Designing a nanobody against a DUF4262 domain-containing protein

The target is a DUF4262 domain-containing protein from Methylobacteriaceae: MADRLRREHDNAQRPIGIRSFENEDGRWAHTVGLIDHGMPELMVTGLDRDTGVAVLRKATQDIIDRSGAVDGDVSDRIADRSVMFRALPLERAGRYAMEAANRAPSQFHALQVVWPDGEGHFPWMPGCDPDVARAQAVIADLDPPSAGYAPRPF

The starting nanobody, numbered sequentially along its chain, is: QVQLQESGGGLVQAGGSLRLSCAASGSTISTYRMGWYRQAPGKEREFVAGISSSGSTNYADSVKGRFTISRDNDTVYLQMNSLKPEDTAVYYCAAKRRSDSLGGFYLIYWGQGTQVTVSS

A model of the two together, with the target as the first chain:
């Protein structure tokens, strides 16, 4: 009994959950448990609940497959257009992803999955649909990615 | 959460036929646009055939007249006739769901793929 329980504990999965919120402050979702795999937590804003959860599930699998992500990384595996991972300021990330921040306060960090408008413009680009930019401005820094951002792959 | 599983791949001689199936689980896909894509080693994944929720079909020029896509509730089929060695590839089932909020993008769900090998 004790040896089997010890073995089961040693083989316990490190689950990754998704929490979703919708209130007068907006709509967002975030992961909980990616930090246990040595990866940033993920957040998405401005999407309906089902779409936001689906985006985060796909983004989670994508960063697991690539062994992580950093500010400015692009994914083509989630939707019919590229999305970008953007580093969240720690204080702001903790405010919106409180459960994740409380789970691993010294290790917590997060990326926002930023989605573009119908023309492929991200919030920091000229000509981005103002509603798309506004839906994502509360959490992510709207400045361009830091120097060294590569042009869109393909 | 849509999960797609392809089956029916294998080894076949040129001129032969295969029928691929794609079963969906975890969610209803009756309103999704479905399709088949393929990827040969060292090449980009390319569109093969698509079918809308209403049954409208479209095909890549390279397979027109030889391949037929069809659907039945939560299953999609690709009948492949007159197979050629250049049809050798991993074939992927895909489902597209419109996210239809501010962004207007489609979420794409991919299957695991099934190998089709056509020998000369």
């Amino acid at each position: 009994m004790a040896d089997r329980l010890r073995r089961e504990h040693d083989n316990a999965q490190r689950p990754i959950g998704i929490r979703s919120f919708e209130n007068e402050d907006g709509r967002w979702a975030h992961t909980v448990g990616l930090i246990d795999h040595g990866m940033p937590e993920l957040m998405v804003t401005g999407l309906d609940r089902d779409t936001g959860v689906a985006v985060l599930r796909k983004a989670t699998q994508d960063i697991i497959d690539r062994s992580g992500a950093v500010d400015g990384d692009v994914s083509d595996r989630i939707a019919d257009r590229s999305v970008m991972f953007r580093a969240l300021p720690l204080e702001r990330a903790g405010r919106y992803a409180m459960e994740a921040a409380n789970r691993a306060p010294s290790q917590f960090h997060a990326l926002q999955v930023v989605w573009p408008d119908g023309e492929g413009h991200f919030p920091w680009m000229p000509g981005c649909d103002p509603d798309v930019a506004r839906a994502q401005a509360v959490i992510a820094d709207l400045d361009p990615p830091s120097a060294g951002y590569a042009p869109r792959p393909f | 959460q849509v999960q797609l599983q392809e089956s029916g791949g294998g080894l076949v001689q040129a001129g032969g036929s295969l029928r691929l199936s794609c079963a969906a689980s975890g969610s209803t896909i009756s309103t999704y646009r479905m399709g088949w894509y393929r990827q040969a080693p060292g090449k980009e994944r390319e569109f093969v055939a698509g079918i809308s929720s209403s049954g409208s079909t479209n095909y890549a020029d390279s397979v027109k007249g030889r391949f037929t896509i069809s659907r039945d509730n939560d299953t999609v089929y690709l009948q492949m006739n007159s197979l050629k060695p250049e049809d050798t590839a991993v074939y992927y089932c895909a489902a597209k769901r419109r996210s239809d909020s501010l962004g207007g993008f489609y979420l794409i769900y991919w299957g695991q793929g099934t190998q089709v090998t056509v020998s000369s």

All structures and binding changes described here are computational predictions, not observations.

The first variant changes the binder's serine 101 to glutamate and glycine 104 to leucine, both in CDR3, and is predicted to bind worse. Originally, Ser101 grazes target Leu47 and Asp48, and the Gly104 backbone hydrogen-bonds to target Arg81. The variant cannot be placed reliably, so we can only infer that glutamate is repelled by Asp48 or that the loop needs glycine's flexibility. The starting design remains the template, the best design so far, on which the next variant is built.

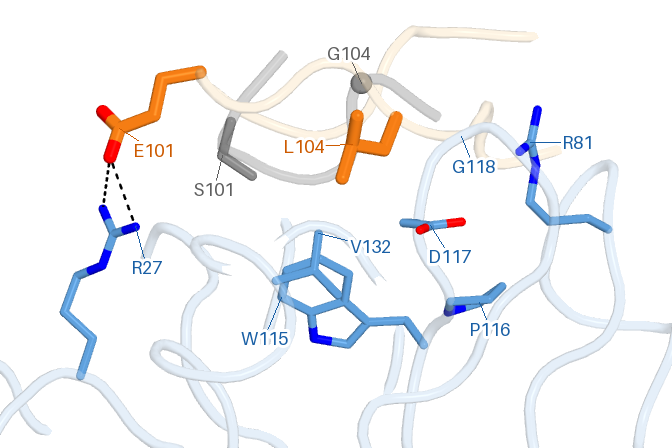
Glycine 104 to leucine and serine 101 to glutamate, with old side chains gray, new ones orange, and target residues, including Arg81 and Trp115, blue. The close-ups each come from a single predicted structure, whose polar contacts are dashed; a bond that most other predictions lack is treated as absent in the text.

What serine 101 to phenylalanine and leucine 107 to isoleucine produce is weaker predicted binding. Both original residues make only glancing contact, Leu107 with target Ile78 and the helix face from Thr51 to Lys58. No dependable binding mode emerges to explain the loss, but light contact evidently does not make a position free to change. The template stays.

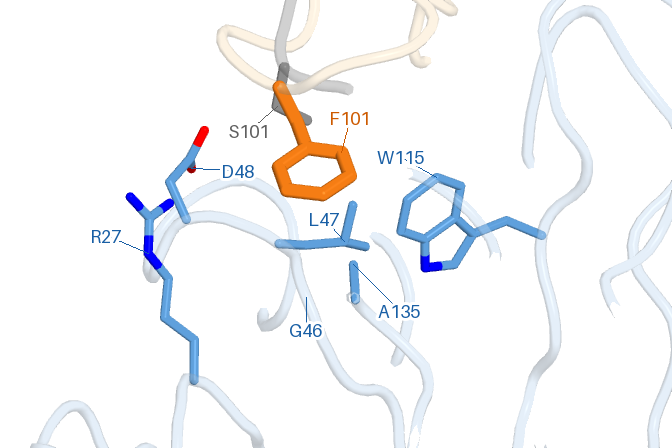
Serine 101 to phenylalanine, with target Gly46, Leu47 and Asp48.

With arginine 97 to asparagine and glycine 103 to lysine, affinity is expected to stay about the same. Position 97 loses its marginal contact, while position 103 trades a backbone hydrogen bond to target Arg81 for a salt bridge with target Asp131. Binder Leu102 shifts from Asp131 to target Leu47, and binder Phe105 leaves target Leu47 and Thr51 while gaining Pro116. The gains and losses plausibly cancel, and neither replacement is kept.

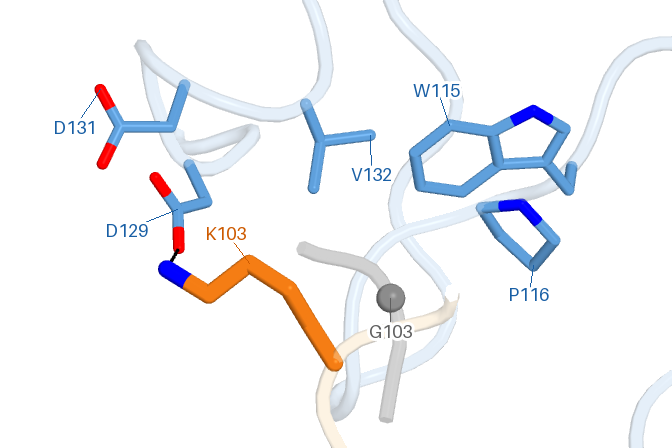
Glycine 103 to lysine, with target Trp115, Asp129 and Asp131.

In the presence of phenylalanine 105 to leucine and leucine 107 to phenylalanine, modelled binding appears greatly enhanced. Phe105 spreads across target Leu47, Thr51, Val55, Ala79, Arg81 and Trp115, whereas the smaller Leu105 sits against Ala79, Arg81 and Pro116. Phe107 lies on the target helix at Thr51, Ala54, Val55 and Lys58, which leucine only brushes. Binder Leu102 moves from target Asp131 to Leu47, and binder Lys96 engages target Asp80 and the Phe154 backbone, though binder Gly103 loses its hydrogen bond. Redistributing bulk may let the whole loop seat better, but the two contributions cannot be separated. This variant becomes the template.

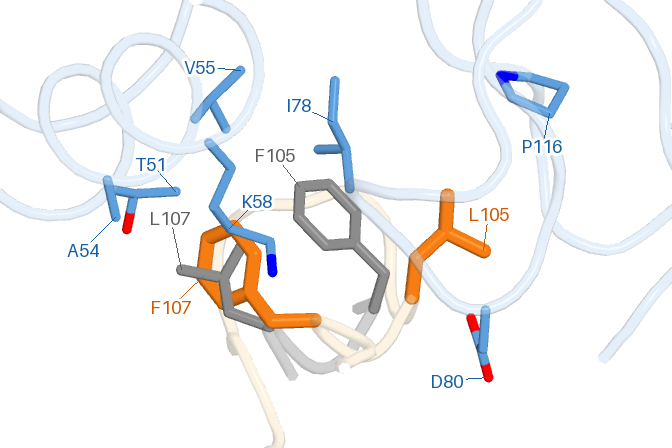
Phenylalanine 105 to leucine and leucine 107 to phenylalanine, with target Val55, Lys58 and Pro116.

Changing phenylalanine 107 to tryptophan and isoleucine 108 to arginine sharply weakens predicted binding. In the template, Ile108 hydrogen-bonds through its backbone to target Lys58 and Ile78, and rests against target Ala79, Asp80 and Phe154. The variant has no trustworthy placement. Tryptophan may be too large for the helix face, and arginine may fill isoleucine's seat poorly despite the nearby aspartate. Both are discarded.

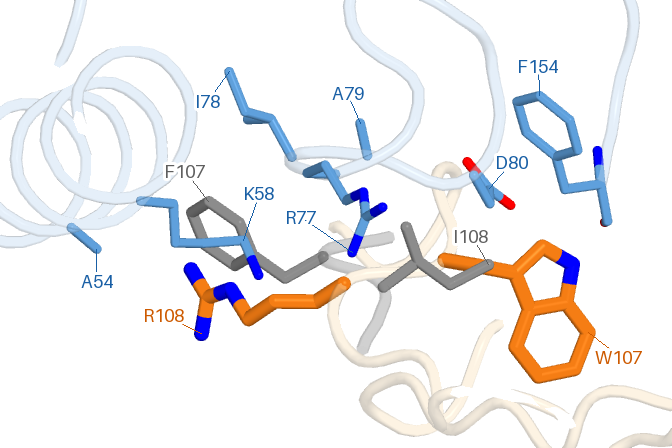
Phenylalanine 107 to tryptophan and isoleucine 108 to arginine, overlaid on the template's pose, with target Lys58, Asp80 and Phe154.

The binder is next modified through serine 101 to tyrosine and isoleucine 108 to aspartate, and its computed affinity falls steeply. In this template Ser101 hydrogen-bonds to target Asp48, a geometry that tyrosine's distant hydroxyl is unlikely to reproduce. Aspartate at 108 would exchange hydrophobic packing for a like charge beside target Asp80. Both explanations are inferences, since the variant's complex is uncertain, and the template stands.

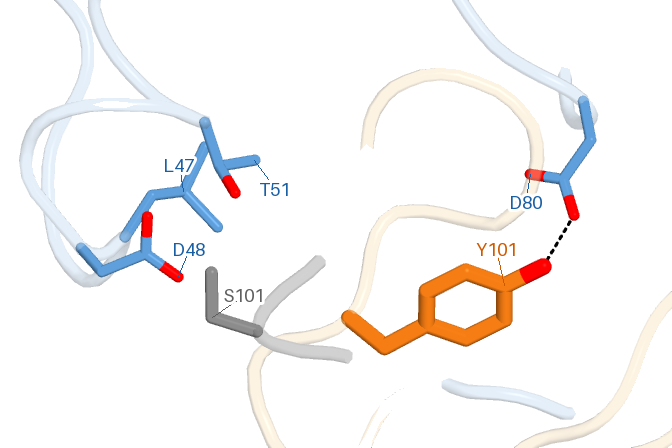
Serine 101 to tyrosine, with target Leu47, Asp48 and Thr51.

For the variant with phenylalanine 107 to tyrosine and tyrosine 109 to arginine, predicted binding is far worse. Phe107 covers a largely nonpolar patch of the target helix, and Tyr109 just reaches target Lys58. Again there is no reliable complex to inspect. The added hydroxyl might be buried without a partner, or arginine might be repelled by the lysine. Neither is carried forward.

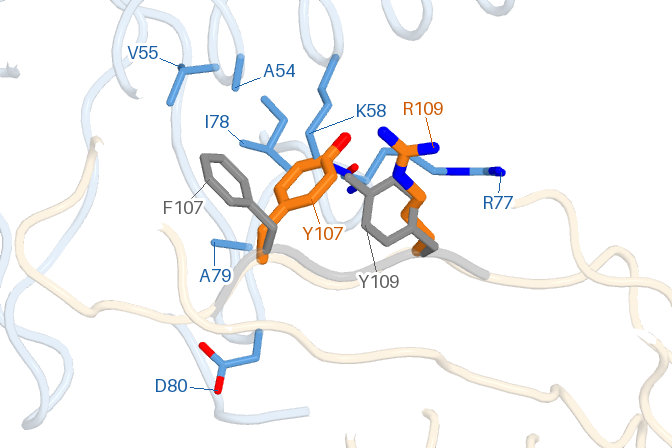
Phenylalanine 107 to tyrosine and tyrosine 109 to arginine, overlaid on the template's pose, with target Ala54, Val55 and Lys58.

Arginine 97 to glutamate and aspartate 100 to lysine together produce tighter predicted binding. Position 97 has no persistent target contact before or after. Asp100 has none either, but Lys100 lies against target Asp48. Binder Ser101 adds a hydrogen bond to the Asp48 backbone, and binder Leu102 reaches target Val55. Reversing the charge beside an acidic target loop could plausibly draw this stretch closer, although an indirect contribution from Glu97 is possible. Both enter the template.

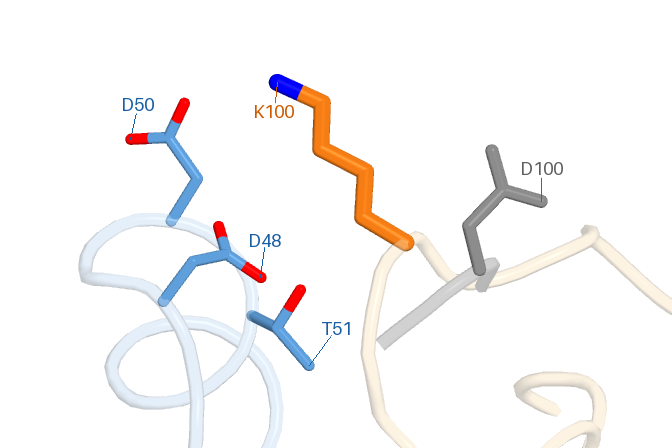
Aspartate 100 to lysine, with target Asp48, Asp50 and Thr51.

With leucine 105 to tyrosine and isoleucine 108 to leucine, affinity is expected to decrease greatly. Both template residues touch target Ala79, with Leu105 also against target Arg81 and Pro116, and Ile108 against Asp80 and Phe154. The variant finds no convincing position. Renewed aromatic bulk at 105 or altered branching at 108 could disturb this hold, and the template is unchanged.

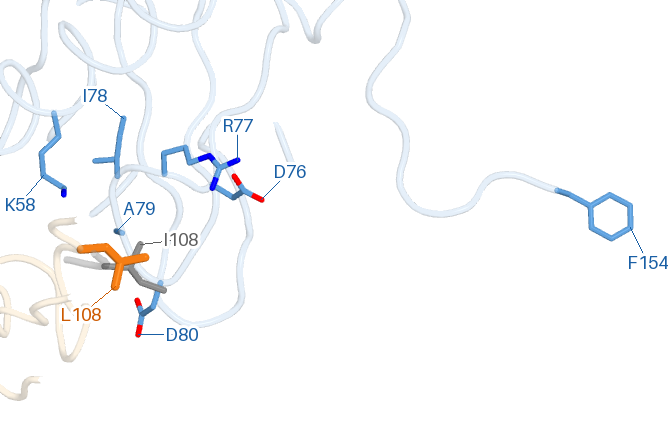
Isoleucine 108 to leucine, with target Ile78, Ala79, Asp80 and Phe154.

In the presence of leucine 102 to phenylalanine and leucine 105 to phenylalanine, modelled binding appears much diminished. Phe102 keeps target Trp115 but leaves Leu47 and Val55 for Asp131, while Phe105 takes over Val55 and gives up Pro116. Binder Lys96 loses its salt bridge with target Asp80, and binder Lys100 and Ile108 lose packing against target Asp48 and Asp80, respectively. The rings may be competing for one hydrophobic patch, with 105 displacing 102. The variant is dropped.

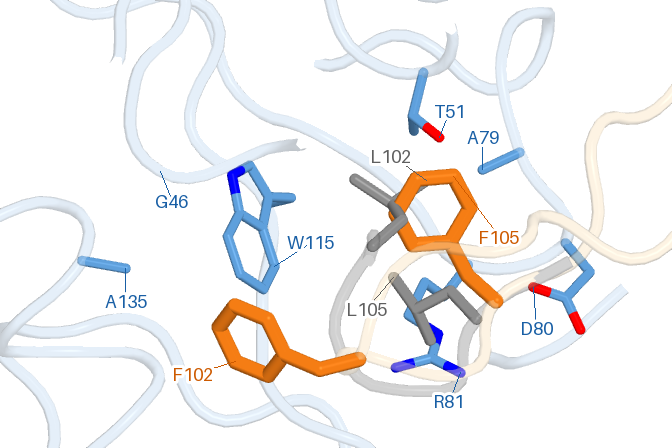
Leucine 102 to phenylalanine and leucine 105 to phenylalanine, with target Ala79, Arg81 and Trp115.

Pairing leucine 102 to phenylalanine with glycine 103 to arginine weakens predicted binding. Here Phe102 leaves target Trp115 but covers Leu47, Thr51, Val55 and Ala79. Where glycine makes little contact, Arg103 meets Trp115 and hydrogen-bonds to the target's Gly46 backbone, but brings its positive charge close to target Arg27. Binder Lys100 and Ser101 both lose their hold on target Asp48. Repulsion and the lost polar contacts may outweigh the ring's packing, and the template stays.

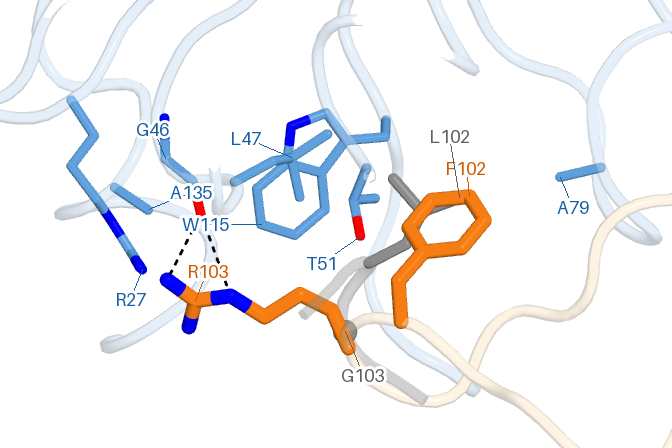
Leucine 102 to phenylalanine and glycine 103 to arginine, with target Arg27, Gly46, Leu47 and Trp115.

The binder is then modified through serine 99 to glutamine, leucine 102 to phenylalanine and phenylalanine 107 to leucine, and its computed affinity rises. The longer Gln99 hydrogen-bonds to and lies against target Thr51, which serine scarcely reaches. Phe102 keeps leucine's contacts with target Leu47, Val55 and Trp115 and adds Thr51 and Ala79, while Leu107 retains only target Lys58. Binder Ser101, Leu105 and Ile108 gain packing on target Asp48, Trp115 and Ile78, respectively, although Leu105 leaves Ala79 and binder Lys96 loses its salt bridge. One reading is that the hydrophobic patch suits a single ring at 102 with smaller neighbours, but no replacement is tested alone. All three enter the template.

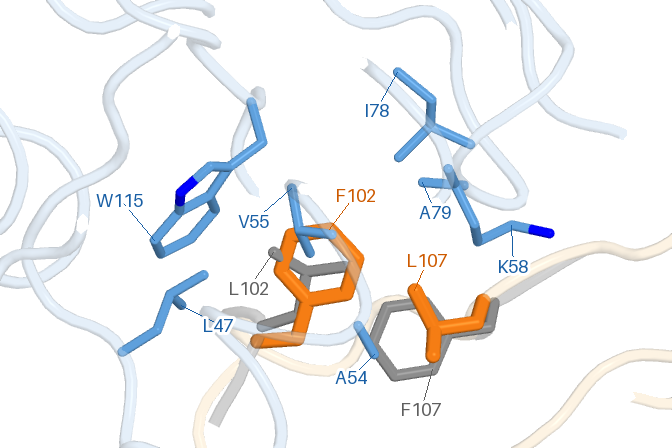
Leucine 102 to phenylalanine and phenylalanine 107 to leucine, with target Leu47, Val55, Lys58 and Trp115.

For the variant with leucine 105 to phenylalanine, tyrosine 106 to valine and tyrosine 109 to glycine, predicted binding is far worse. In the template, Leu105 fits against target Arg81, Trp115 and Pro116, Tyr106 holds target Asp80 through packing and backbone hydrogen bonds, and Tyr109 leans on target Lys58. The variant cannot be positioned with confidence. It may suffer from crowding at 105, from losing the tyrosine surfaces, or both, and it is set aside.

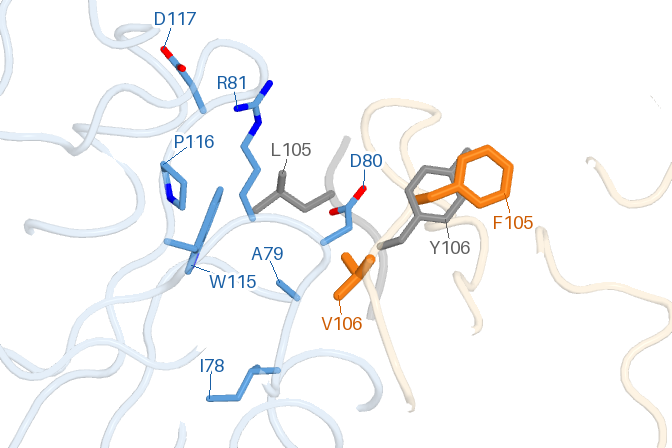
Leucine 105 to phenylalanine and tyrosine 106 to valine, overlaid on the template's pose, with target Asp80, Arg81 and Trp115.

What glutamine 99 to leucine and leucine 105 to phenylalanine produce is much weaker predicted binding. Leu99 still touches target Thr51 but cannot make glutamine's hydrogen bond. Phe105 keeps leucine's partners and adds target Asp117, while binder Ser101 loses packing against target Asp48. These modest differences do not fully explain so large a loss, though it matches the other variants that put a ring back at 105. Neither replacement is kept.

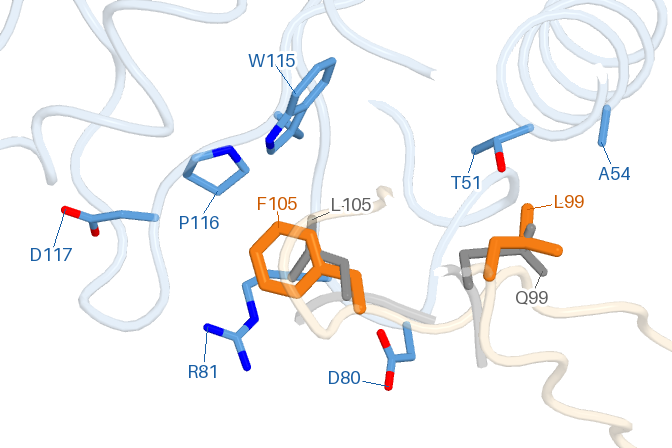
Leucine 105 to phenylalanine and glutamine 99 to leucine, with target Thr51, Trp115, Pro116 and Asp117.

With serine 101 to valine, phenylalanine 102 to asparagine and isoleucine 108 to valine, affinity is expected to drop sharply. Val101 touches target Thr51 instead of hydrogen-bonding to Asp48. Asn102 bonds to the target's Gly46 backbone but keeps only Leu47 from the ring's broad footprint. Val108 preserves the backbone hydrogen bonds yet loses packing on target Ile78. Binder Gln99 also lets go of Thr51, and binder Lys96 loses its bond to target Phe154. Small gains at binder Gly104 and Leu105 apparently cannot offset the lost hydrophobic cover and polar contacts, so the template stands.

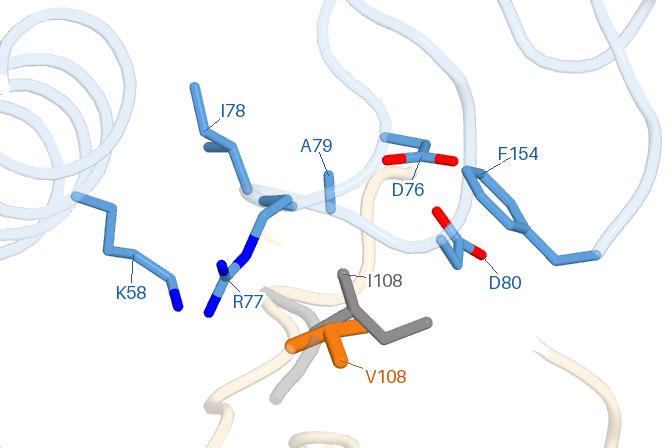
Isoleucine 108 to valine, with target Lys58, Ile78, Ala79 and Asp80.

In the presence of leucine 107 to isoleucine and isoleucine 108 to phenylalanine, modelled binding appears strongly diminished. Ile107 keeps target Lys58 and adds Val55. Phe108 retains the backbone hydrogen bonds but no longer packs against target Ile78 or Ala79. Binder Tyr37 and Lys96 lose contacts with target Phe154, and binder Ser101 loses packing on target Asp48. The ring may fit isoleucine's space poorly and disturb the target's nearby C terminus. The template is retained.

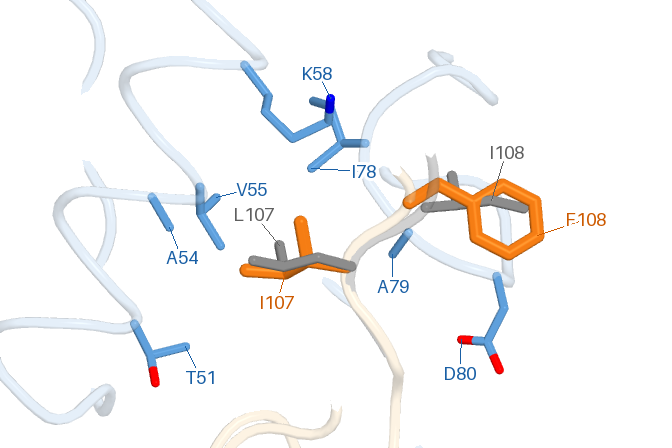
Isoleucine 108 to phenylalanine and leucine 107 to isoleucine, with target Val55, Lys58, Ile78 and Asp80.

The best design overall is the twelfth variant, predicted to bind far better than the start and with a confidently modelled interface. It carries arginine 97 to glutamate, serine 99 to glutamine, aspartate 100 to lysine, leucine 102 to phenylalanine and phenylalanine 105 to leucine, with position 107 back at its original leucine.

Its sequence is: QVQLQESGGGLVQAGGSLRLSCAASGSTISTYRMGWYRQAPGKEREFVAGISSSGSTNYADSVKGRFTISRDNDTVYLQMNSLKPEDTAVYYCAAKERQKSFGGLYLIYWGQGTQVTVSS

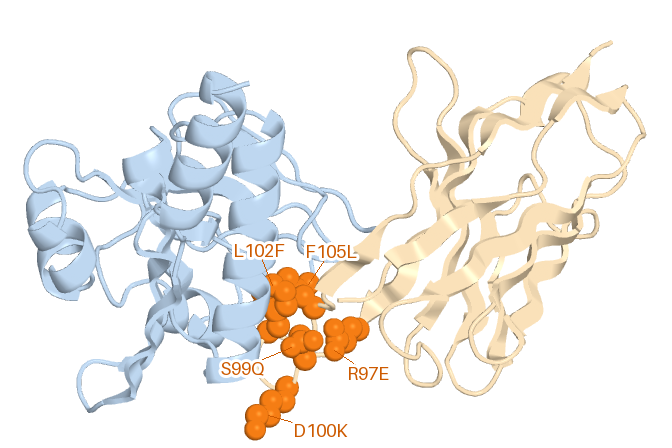
The whole final complex, with the target pale blue, the binder pale orange, and side chains that differ from the start as orange spheres.

Against this target, the predictions favor a CDR3 with carefully distributed hydrophobic bulk, though each positional preference is inferred from combined replacements. Binder Phe102 covers the target patch of Leu47, Thr51, Val55, Ala79 and Trp115, accompanied by leucines at 105 and 107. Phenylalanine at 107 also serves when 102 and 105 are leucine. Binder Tyr106 and Ile108 pair their backbones with target Asp80 and Ile78, and binder Tyr109 rests on target Lys58. At the polar edge, the favored residues are a small hydrogen-bonding serine at 101 for target Asp48, glutamine at 99 for target Thr51, and lysine rather than aspartate at 100. Binder Lys96 and framework Tyr37, Glu44, Arg45 and Trp110, none of them varied, hold the target's C-terminal Arg152 and Phe154.

The predictions disfavor an aromatic ring at 105, larger or more polar rings than phenylalanine at 107, and a positive charge directed at target Arg27. Every variant that replaces binder Ser101 or Ile108 is predicted to bind worse, even when 108 becomes leucine or valine, so both are best preserved.